Interviewer: The target is an N-acetyltransferase domain-containing protein from Wolinella succinogenes: MFEISHATPGDSKEAVGLLREAMGEIAMTLTQESDEERILSALEEYFKNPSTRIGYPRVWLYREKDEILGAINLYLGDEAKRLDEAILESIRNRGKHLEALEVECEEGDLYIDSIAVSPKARGRGIAKKLIEHAYGEARRLGASQLSLVVDCDKIEVKEYYARLGFVTEGEKWLGGHLYYRMKKPLV

The starting design is a 91-residue minibinder: SASPAEEAFFAEMRAKAHNGQLTPEDARELARIMRRIGAPAPSTPKEYHEFLEYYLALRYLLRRAKRNGAPPEIIQILTDLVAEFKALVDQ

Predicted complex (target, then binder):
């Protein structure tokens, strides 16, 4: 029996550890760090701060018997600019410069920022369950669509989302990679 | 020091790195110029961000070059540039 529920601040190390791999090189632009220890430290700071796009209130965890086996980070595109402010402040406080974060999503989206399944639990349909949960959240929140970006180099992942009803809409350059924007309309 | 033409080239390269549009030809010319004049460590937060963007864009270009079977010369130029920009952003 499984449960999908909000993360708490105490989940930071485990949740960030899962989501870090899914973020790829976007994590470097999001943190303005190139050293892995510094990247993880910044992401944990963001996670513990509820005002950021990766803050724990916007992270859901898939659990079996209290073991975390998957994570999904969701935020509304309408709130993206506000959720960037605390991250930009953190970057400035570390003596770095970034005028604005790259725009990853659009108004009307419930945006899947990142989704990850523990390596030991892959192949069990956990990602599909997390995406189904996200679709339910999109309906509950009145979003126009569920959206995500997929690295253009990950053709099998793009095909997976296409089978789930996501449609390719364009391309974006994010964090040193070219991504397809995909969306799944509601209603 | 960089000539006016080289400064214009760097301005174009910053834009291409920002937008993921660097080419192997761009990388060859960038390497040639940097060998001649050197690349100073970033001295401002803005320069750090610009060098981070070069690093990420060159890594992408290198991965594509390897995947596409680019000539060993191109692979070496990109490998050296990636290492150089990583060293600059780690300072």
């Amino acid at each position: 029996m499984f449960e999908i529920s909000h993360a708490t601040p105490g989940d930071s190390k485990e949740a960030v550890g899962l989501l870090r791999e899914a973020m790829g090189e976007i994590a470097m632009t999001l943190t303005q760090e190139s050293d892995e220890e510094r990247i993880l430290s910044a992401l944990e700071e963001y996670f513990k701060n509820p005002s950021t796009r990766i803050g724990y209130p916007r992270v859901w965890l898939y659990r079996e018997k209290d073991e975390i086996l998957g994570a999904i980070n969701l935020y509304l595109g309408d709130e993206a600019k506000r959720l960037d402010e605390a991250i930009l402040e953190s970057i400035r406080n570390r003596g770095k410069h970034l005028e604005a974060l790259e725009v990853e999503c659009e108004e009307g989206d419930l945006y899947i920022d990142s989704i990850a399944v523990s390596p030991k639990a892959r192949g069990r349909g956990i990602a599909k369950k997390l995406i189904e949960h996200a679709y339910g959240e999109a309906r509950r929140l009145g979003a126009s669509q569920l959206s995500l970006v997929v690295d253009c180099d990950k053709i099998e992942v793009k095909e997976y989302y296409a089978r789930l009803g996501f449609v390719t809409e364009g391309e974006k350059w994010l964090g040193g990679h070219l991504y397809y924007r995909m969306k799944k309309p509601l209603v | 020091s960089a000539s006016p033409a080289e400064e214009a080239f760097f301005a174009e390269m910053r834009a291409k790195a920002h937008n993921g549009q660097l080419t192997p030809e761009d990388a060859r010319e960038l390497a040639r110029i940097m060998r001649r004049i050197g690349a100073p460590a970033p001295s401002t937060p803005k320069e750090y961000h610009e060098f981070l963007e070069y690093y990420l864009a060159l890594r992408y270009l290198l991965r594509r070059a390897k995947r596409n079977g680019a000539p060993p010369e191109i692979i070496q130029i990109l490998t050296d540039l990636v290492a150089e920009f990583k060293a600059l952003v780690d300072q």

Where do they meet?

Designer: The binder's third helix lies across target residues E25, M28 and Q32, reaching the K96–L98 loop at one end and D153 and H177 at the other. Its fourth helix meets target S34. All structures and effects of changes here are computed predictions, not measurements.

Interviewer: Binder L56, midway along the third helix, rests against target E25 and M28. Should L56D go into affinity maturation?

Designer: No; it is predicted to undermine binding, and no reliable pose emerges. Aspartate probably sacrifices a nonpolar contact while putting negative charge beside E25.

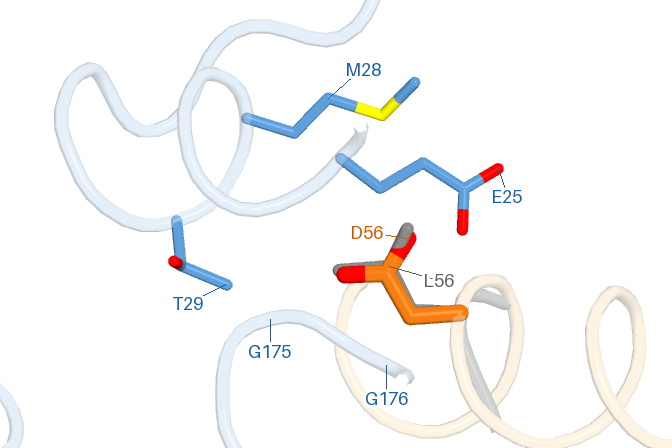
L56D near target E25, M28 and T29, with the old side chain gray, the new one orange and target residues blue. Dashes in these pictures mark polar contacts in a single prediction; the text goes by what most predictions agree on, which may be fewer bonds.

Interviewer: Binder S3, in a loop, has no steady target contact; Y48 hydrogen-bonds to the target's Q32 backbone and touches its K96. Does the S3T, Y48H variant retain less affinity?

Designer: No, it is predicted to hold more, and becomes the working design. T3 stays out of contact and H48 only grazes Q32 and K96. The contacts don't explain the gain, and neither change can claim it alone.

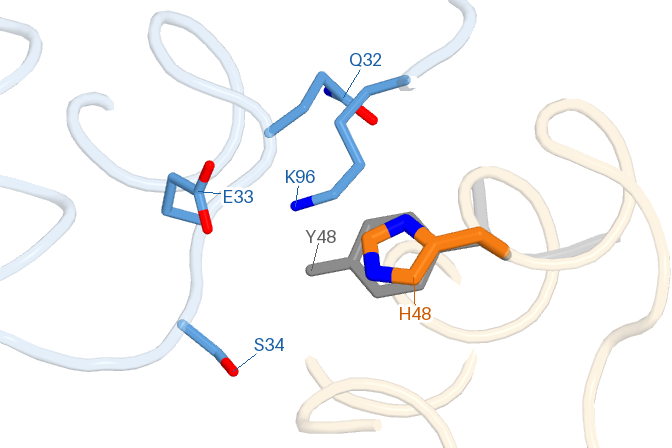
Y48H beside target Q32 and K96.

Interviewer: Binder R63, late in the third helix, hydrogen-bonds to target H177. Could R63N give a tighter hold?

Designer: No, a looser hold is predicted, with the binder's placement uncertain. Asparagine probably lacks the reach and positive charge that suit this acidic neighborhood.

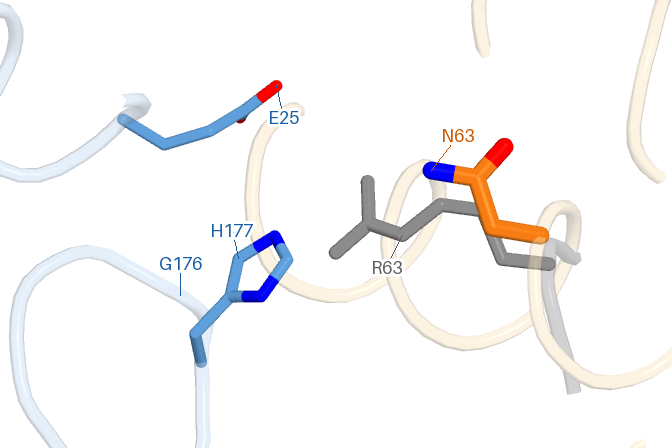
R63N near target E25, G176 and H177.

Interviewer: Binder H18, in the first helix, brushes target W173, and K86, in the fourth, brushes target S34. Is H18I with K86Y deleterious?

Designer: Yes, deleterious to predicted binding, and there is no dependable pose. These edges may prefer their original polar side chains, but I can't divide the blame.

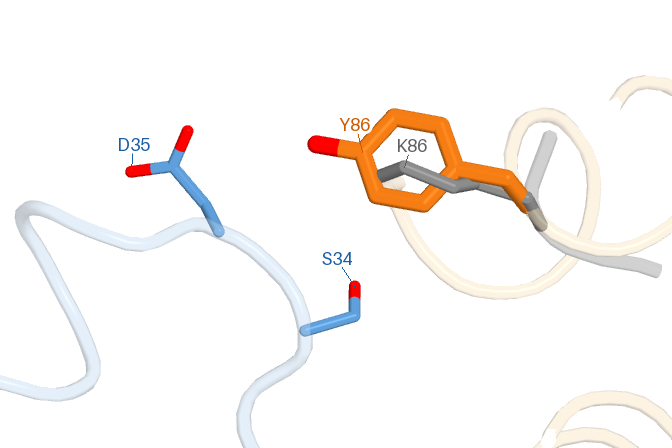
K86Y beside target S34 and D35.

Interviewer: Binder P45, early in the third helix, nestles against target G95, K96 and H97. P45T: keep or toss?

Designer: Keep; predicted binding improves, so it joins the working design. T45 only skims H97, so the contacts don't account for the improvement.

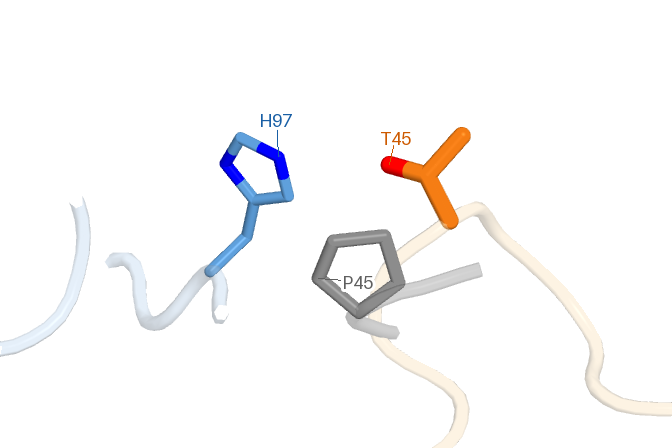
P45T beside target H97.

Interviewer: Binder L52 sits against target M28, T29 and Q32, while binder D90 hydrogen-bonds to target S34. Should L52Y with D90A go forward?

Designer: No; the pair is predicted to undermine binding severely, leaving no trustworthy pose. Tyrosine may crowd the leucine's niche, and alanine cannot make a side-chain hydrogen bond. Either could be responsible.

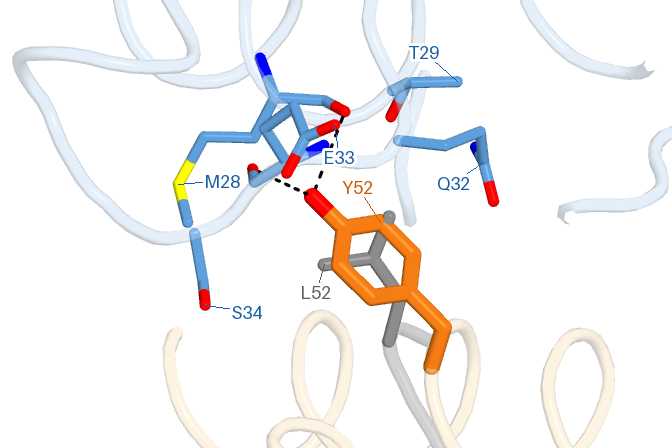
L52Y among target M28, T29 and Q32.

Interviewer: Binder H49 leans on target L98. Does the H49S variant retain less affinity than the working design?

Designer: No, it is expected to hold more, and is carried forward. S49 lightly contacts target Q32, H97 and L98, while binder H48 settles against Q32. A smaller side chain may let the helix seat better.

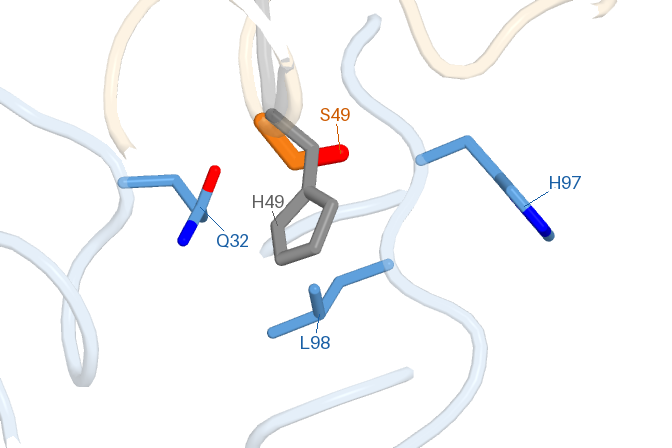
H49S beside target Q32, H97 and L98.

Interviewer: Binder S49 has just those light contacts, and N68, far down the same helix, has no steady ones. Could S49N with N68F tighten the hold?

Designer: No, the modelled hold is looser. N49 hydrogen-bonds to target Q32 and meets L98, F68 finds no partner, and binder Y55 loses target M28. The pair alone doesn't reveal which change hurts.

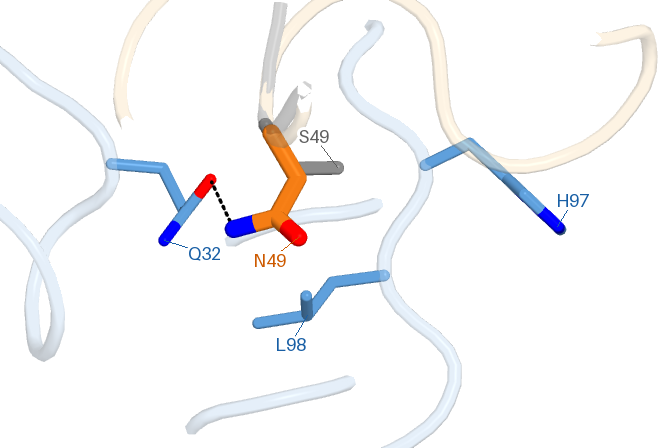
S49N near target Q32, H97 and L98.

Interviewer: Is S49N by itself, replacing that lightly engaged serine, deleterious?

Designer: Yes, it is predicted to be, so a loss needs no help from N68F. N49 makes the same contacts, and binder R63 and K86 gain some, but binder K46 and H48 lose target H97 and Q32, respectively. The larger residue may win its hydrogen bond at its neighbors' expense.

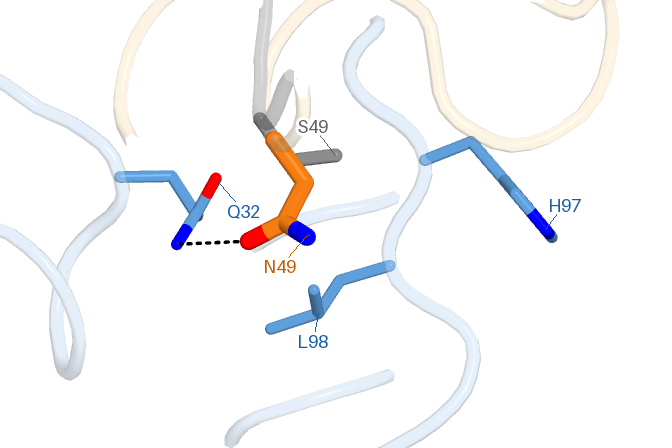
S49N alone, with target Q32, H97 and L98.

Interviewer: Binder Y54 has no lasting target contact, and L56 now touches target E25 and G175. Which direction does affinity move with Y54R and L56I?

Designer: Nowhere much in the prediction, so the working design stands. R54 remains unengaged, while I56 meets target M28 and makes a backbone hydrogen bond to target H177. Gains around the binder's first helix may offset contacts lost by its H48.

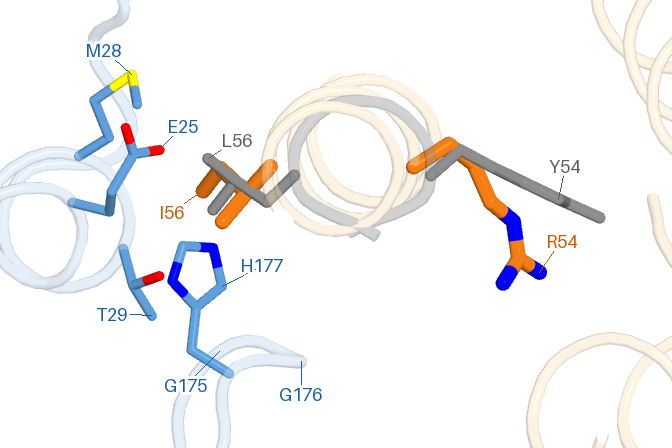
L56I and Y54R, with target E25, M28, G175 and H177.

Interviewer: Binder T45 just skims target H97. Restoring proline with T45P: keep or toss?

Designer: Toss; predicted binding worsens, matching the earlier comparison. Proline regains target G95, K96 and H97, and binder S49 gains hydrogen bonds, but binder H48 and L52 lose contacts, which may outweigh that.

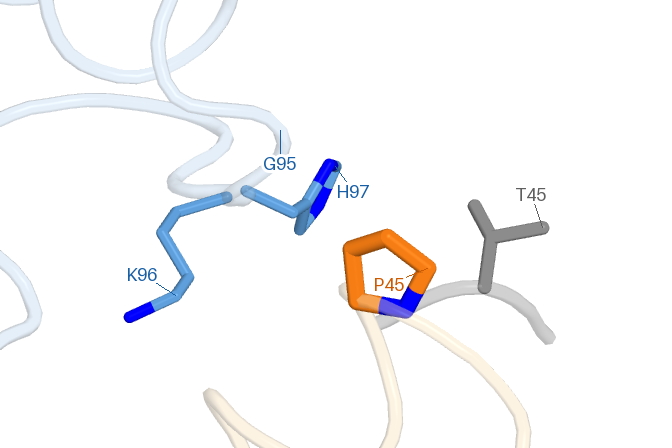
T45P beside target G95, K96 and H97.

Interviewer: The working design still has T45 near target H97, and L56 against target E25 and G175. Should T45P and L56I go forward together?

Designer: Yes; they are predicted to boost binding, and both are kept. The pose shifts: P45 meets target K96 and H97, I56 meets target E25 and M28, and binder S49 hydrogen-bonds to target Q32 and the H97 backbone. Since proline alone loses, isoleucine makes the difference here, perhaps because its branched shape suits the shifted pose.

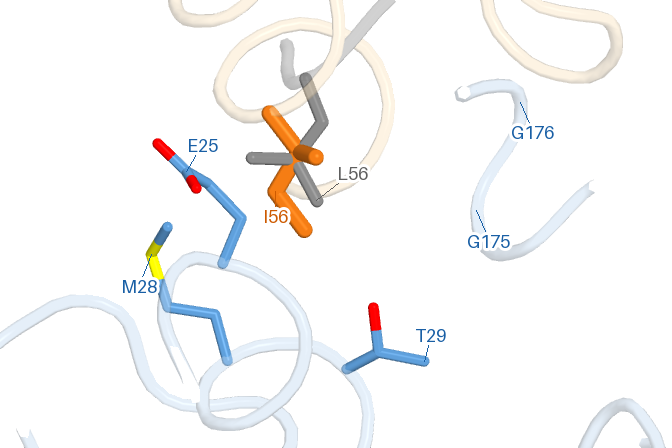
L56I among target E25, M28 and T29.

Interviewer: Binder Y55 lies against target M28 and S34, and I56 against target E25 and M28. Does the Y55F, I56A variant retain less affinity?

Designer: Yes, less by prediction. The pose moves; F55 keeps only M28, and A56 has just a backbone hydrogen bond to target H177. Lost nonpolar bulk is a plausible cause, though the missing hydroxyl could matter too.

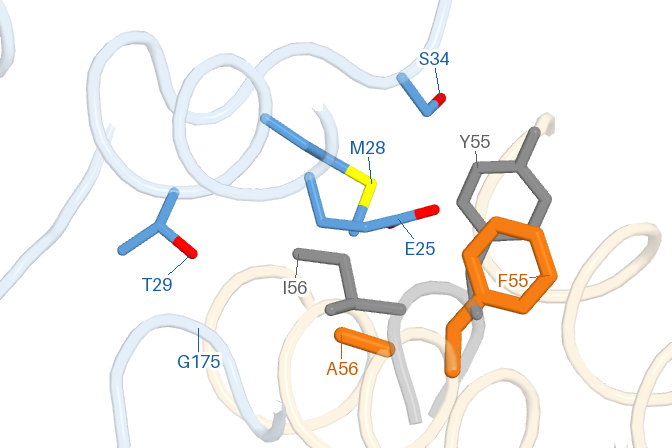
I56A and Y55F near target E25, M28 and S34.

Interviewer: Binder S49 hydrogen-bonds to target Q32 and the H97 backbone; binder R67 grazes target D153. Could S49H with R67H give a tighter hold?

Designer: No, a far looser one is predicted. H49 keeps the Q32 bond and touches H97 but loses the backbone bond, while H67 has no steady contact. Bulk at 49 and lost charge at 67 may both contribute.

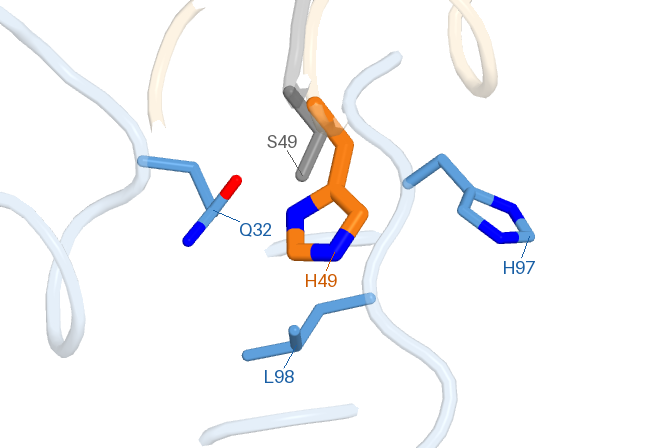
S49H beside target Q32, H97 and L98.

Interviewer: Take that same hydrogen-bonded serine, plus binder R64, which brushes target D153 and H177. Is S49Y with R64E deleterious?

Designer: Yes, strongly so in the prediction, with no convincing pose. Tyrosine may be too large, and glutamate may repel D153; their effects can't be separated.

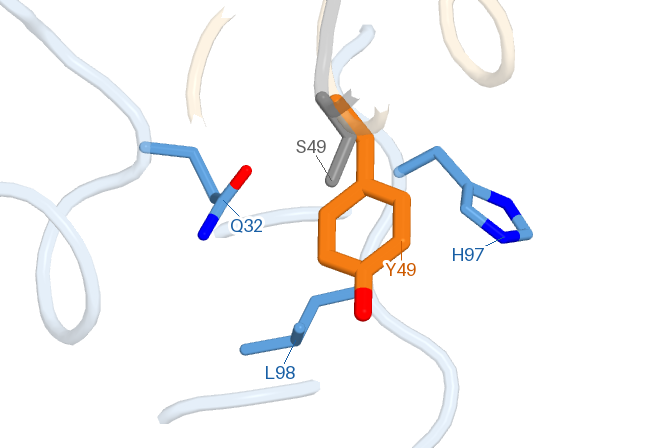
S49Y near target Q32, H97 and L98.

Interviewer: Binder K86 has only glancing contact with target S34 and D35. K86V: keep or toss?

Designer: Toss; computed binding worsens sharply. V86 still grazes S34, but the pose shifts and binder L52 loses target M28. Lysine's charge near D35 may help position the binder, something neither valine nor the earlier tyrosine offers.

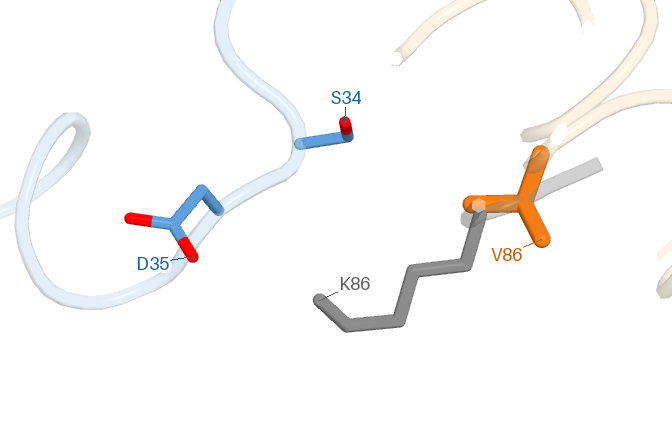
K86V beside target S34 and D35.

Interviewer: Binder P24, in the second helix, makes no steady target contact. Which way does affinity move with P24A?

Designer: Predicted affinity stays about level, so proline remains. Alanine doesn't engage the target either, which is probably why.

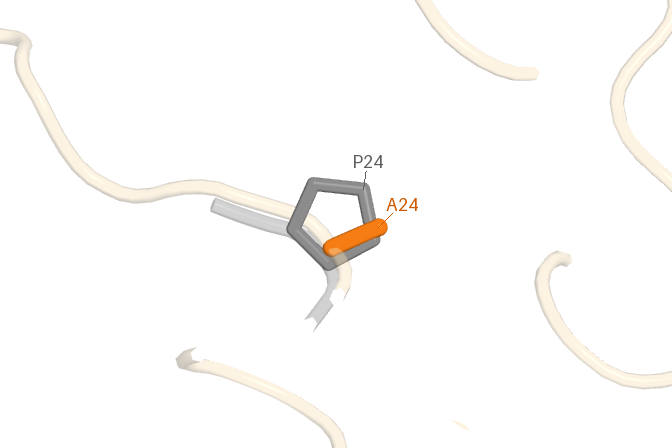
P24A, with no target residue close enough to draw.

Interviewer: Binder Y60 touches target E25 and H177 and hydrogen-bonds to target Y179; binder V89 skims target S34 and R38. Should Y60L with V89N go into affinity maturation?

Designer: No; they are expected to undermine binding badly. L60 keeps E25 and H177 but cannot bond to Y179, and N89 brushes only S34. That lost bond is a likely contributor, though V89N may share the blame.

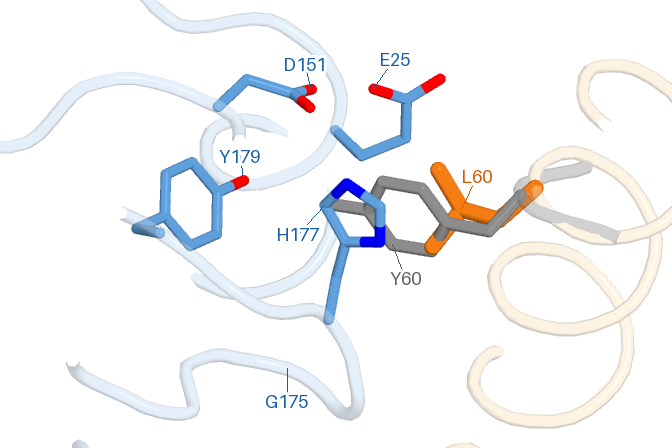
Y60L among target E25, H177 and Y179.

Interviewer: Which design comes out best overall?

Designer: The one carrying S3T, Y48H, H49S and L56I, with P45 restored: SATPAEEAFFAEMRAKAHNGQLTPEDARELARIMRRIGAPAPSTPKEHSEFLEYYIALRYLLRRAKRNGAPPEIIQILTDLVAEFKALVDQ

It is predicted to bind far better than the start, with a confidently modelled interface.

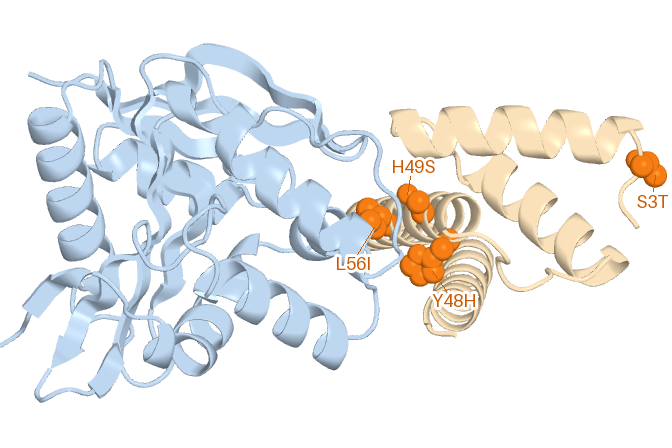
The final complex, target pale blue and binder pale orange, with side chains that differ from the start as orange spheres.

Interviewer: What does this target want from a binder?

Designer: The predictions favor a helix that covers target M28 with nonpolar surface, here from L52, Y55 and I56. Toward target Q32, K96 and H97, they favor a small, hydrogen-bonding serine at binder position 49, alongside H48. Proline at 45 comes out ahead only when paired with I56.

Farther along, they favor long, positive side chains: binder R59 forms a salt bridge with target E25, and R63 with target E25, D151 and D153. Binder Y60 adds a ring and a hydrogen bond to target Y179. On the fourth helix, D90 engages target S34 and R38, and lysine is preferred at 86 despite its light contact.

The predictions argue against aspartate at 56, larger residues at 49, asparagine at 63 and valine at 86. More tentatively, since those changes come in pairs, they discourage extra bulk at 52, alanine at 56, negative charge at 64 and losing the tyrosine at 60.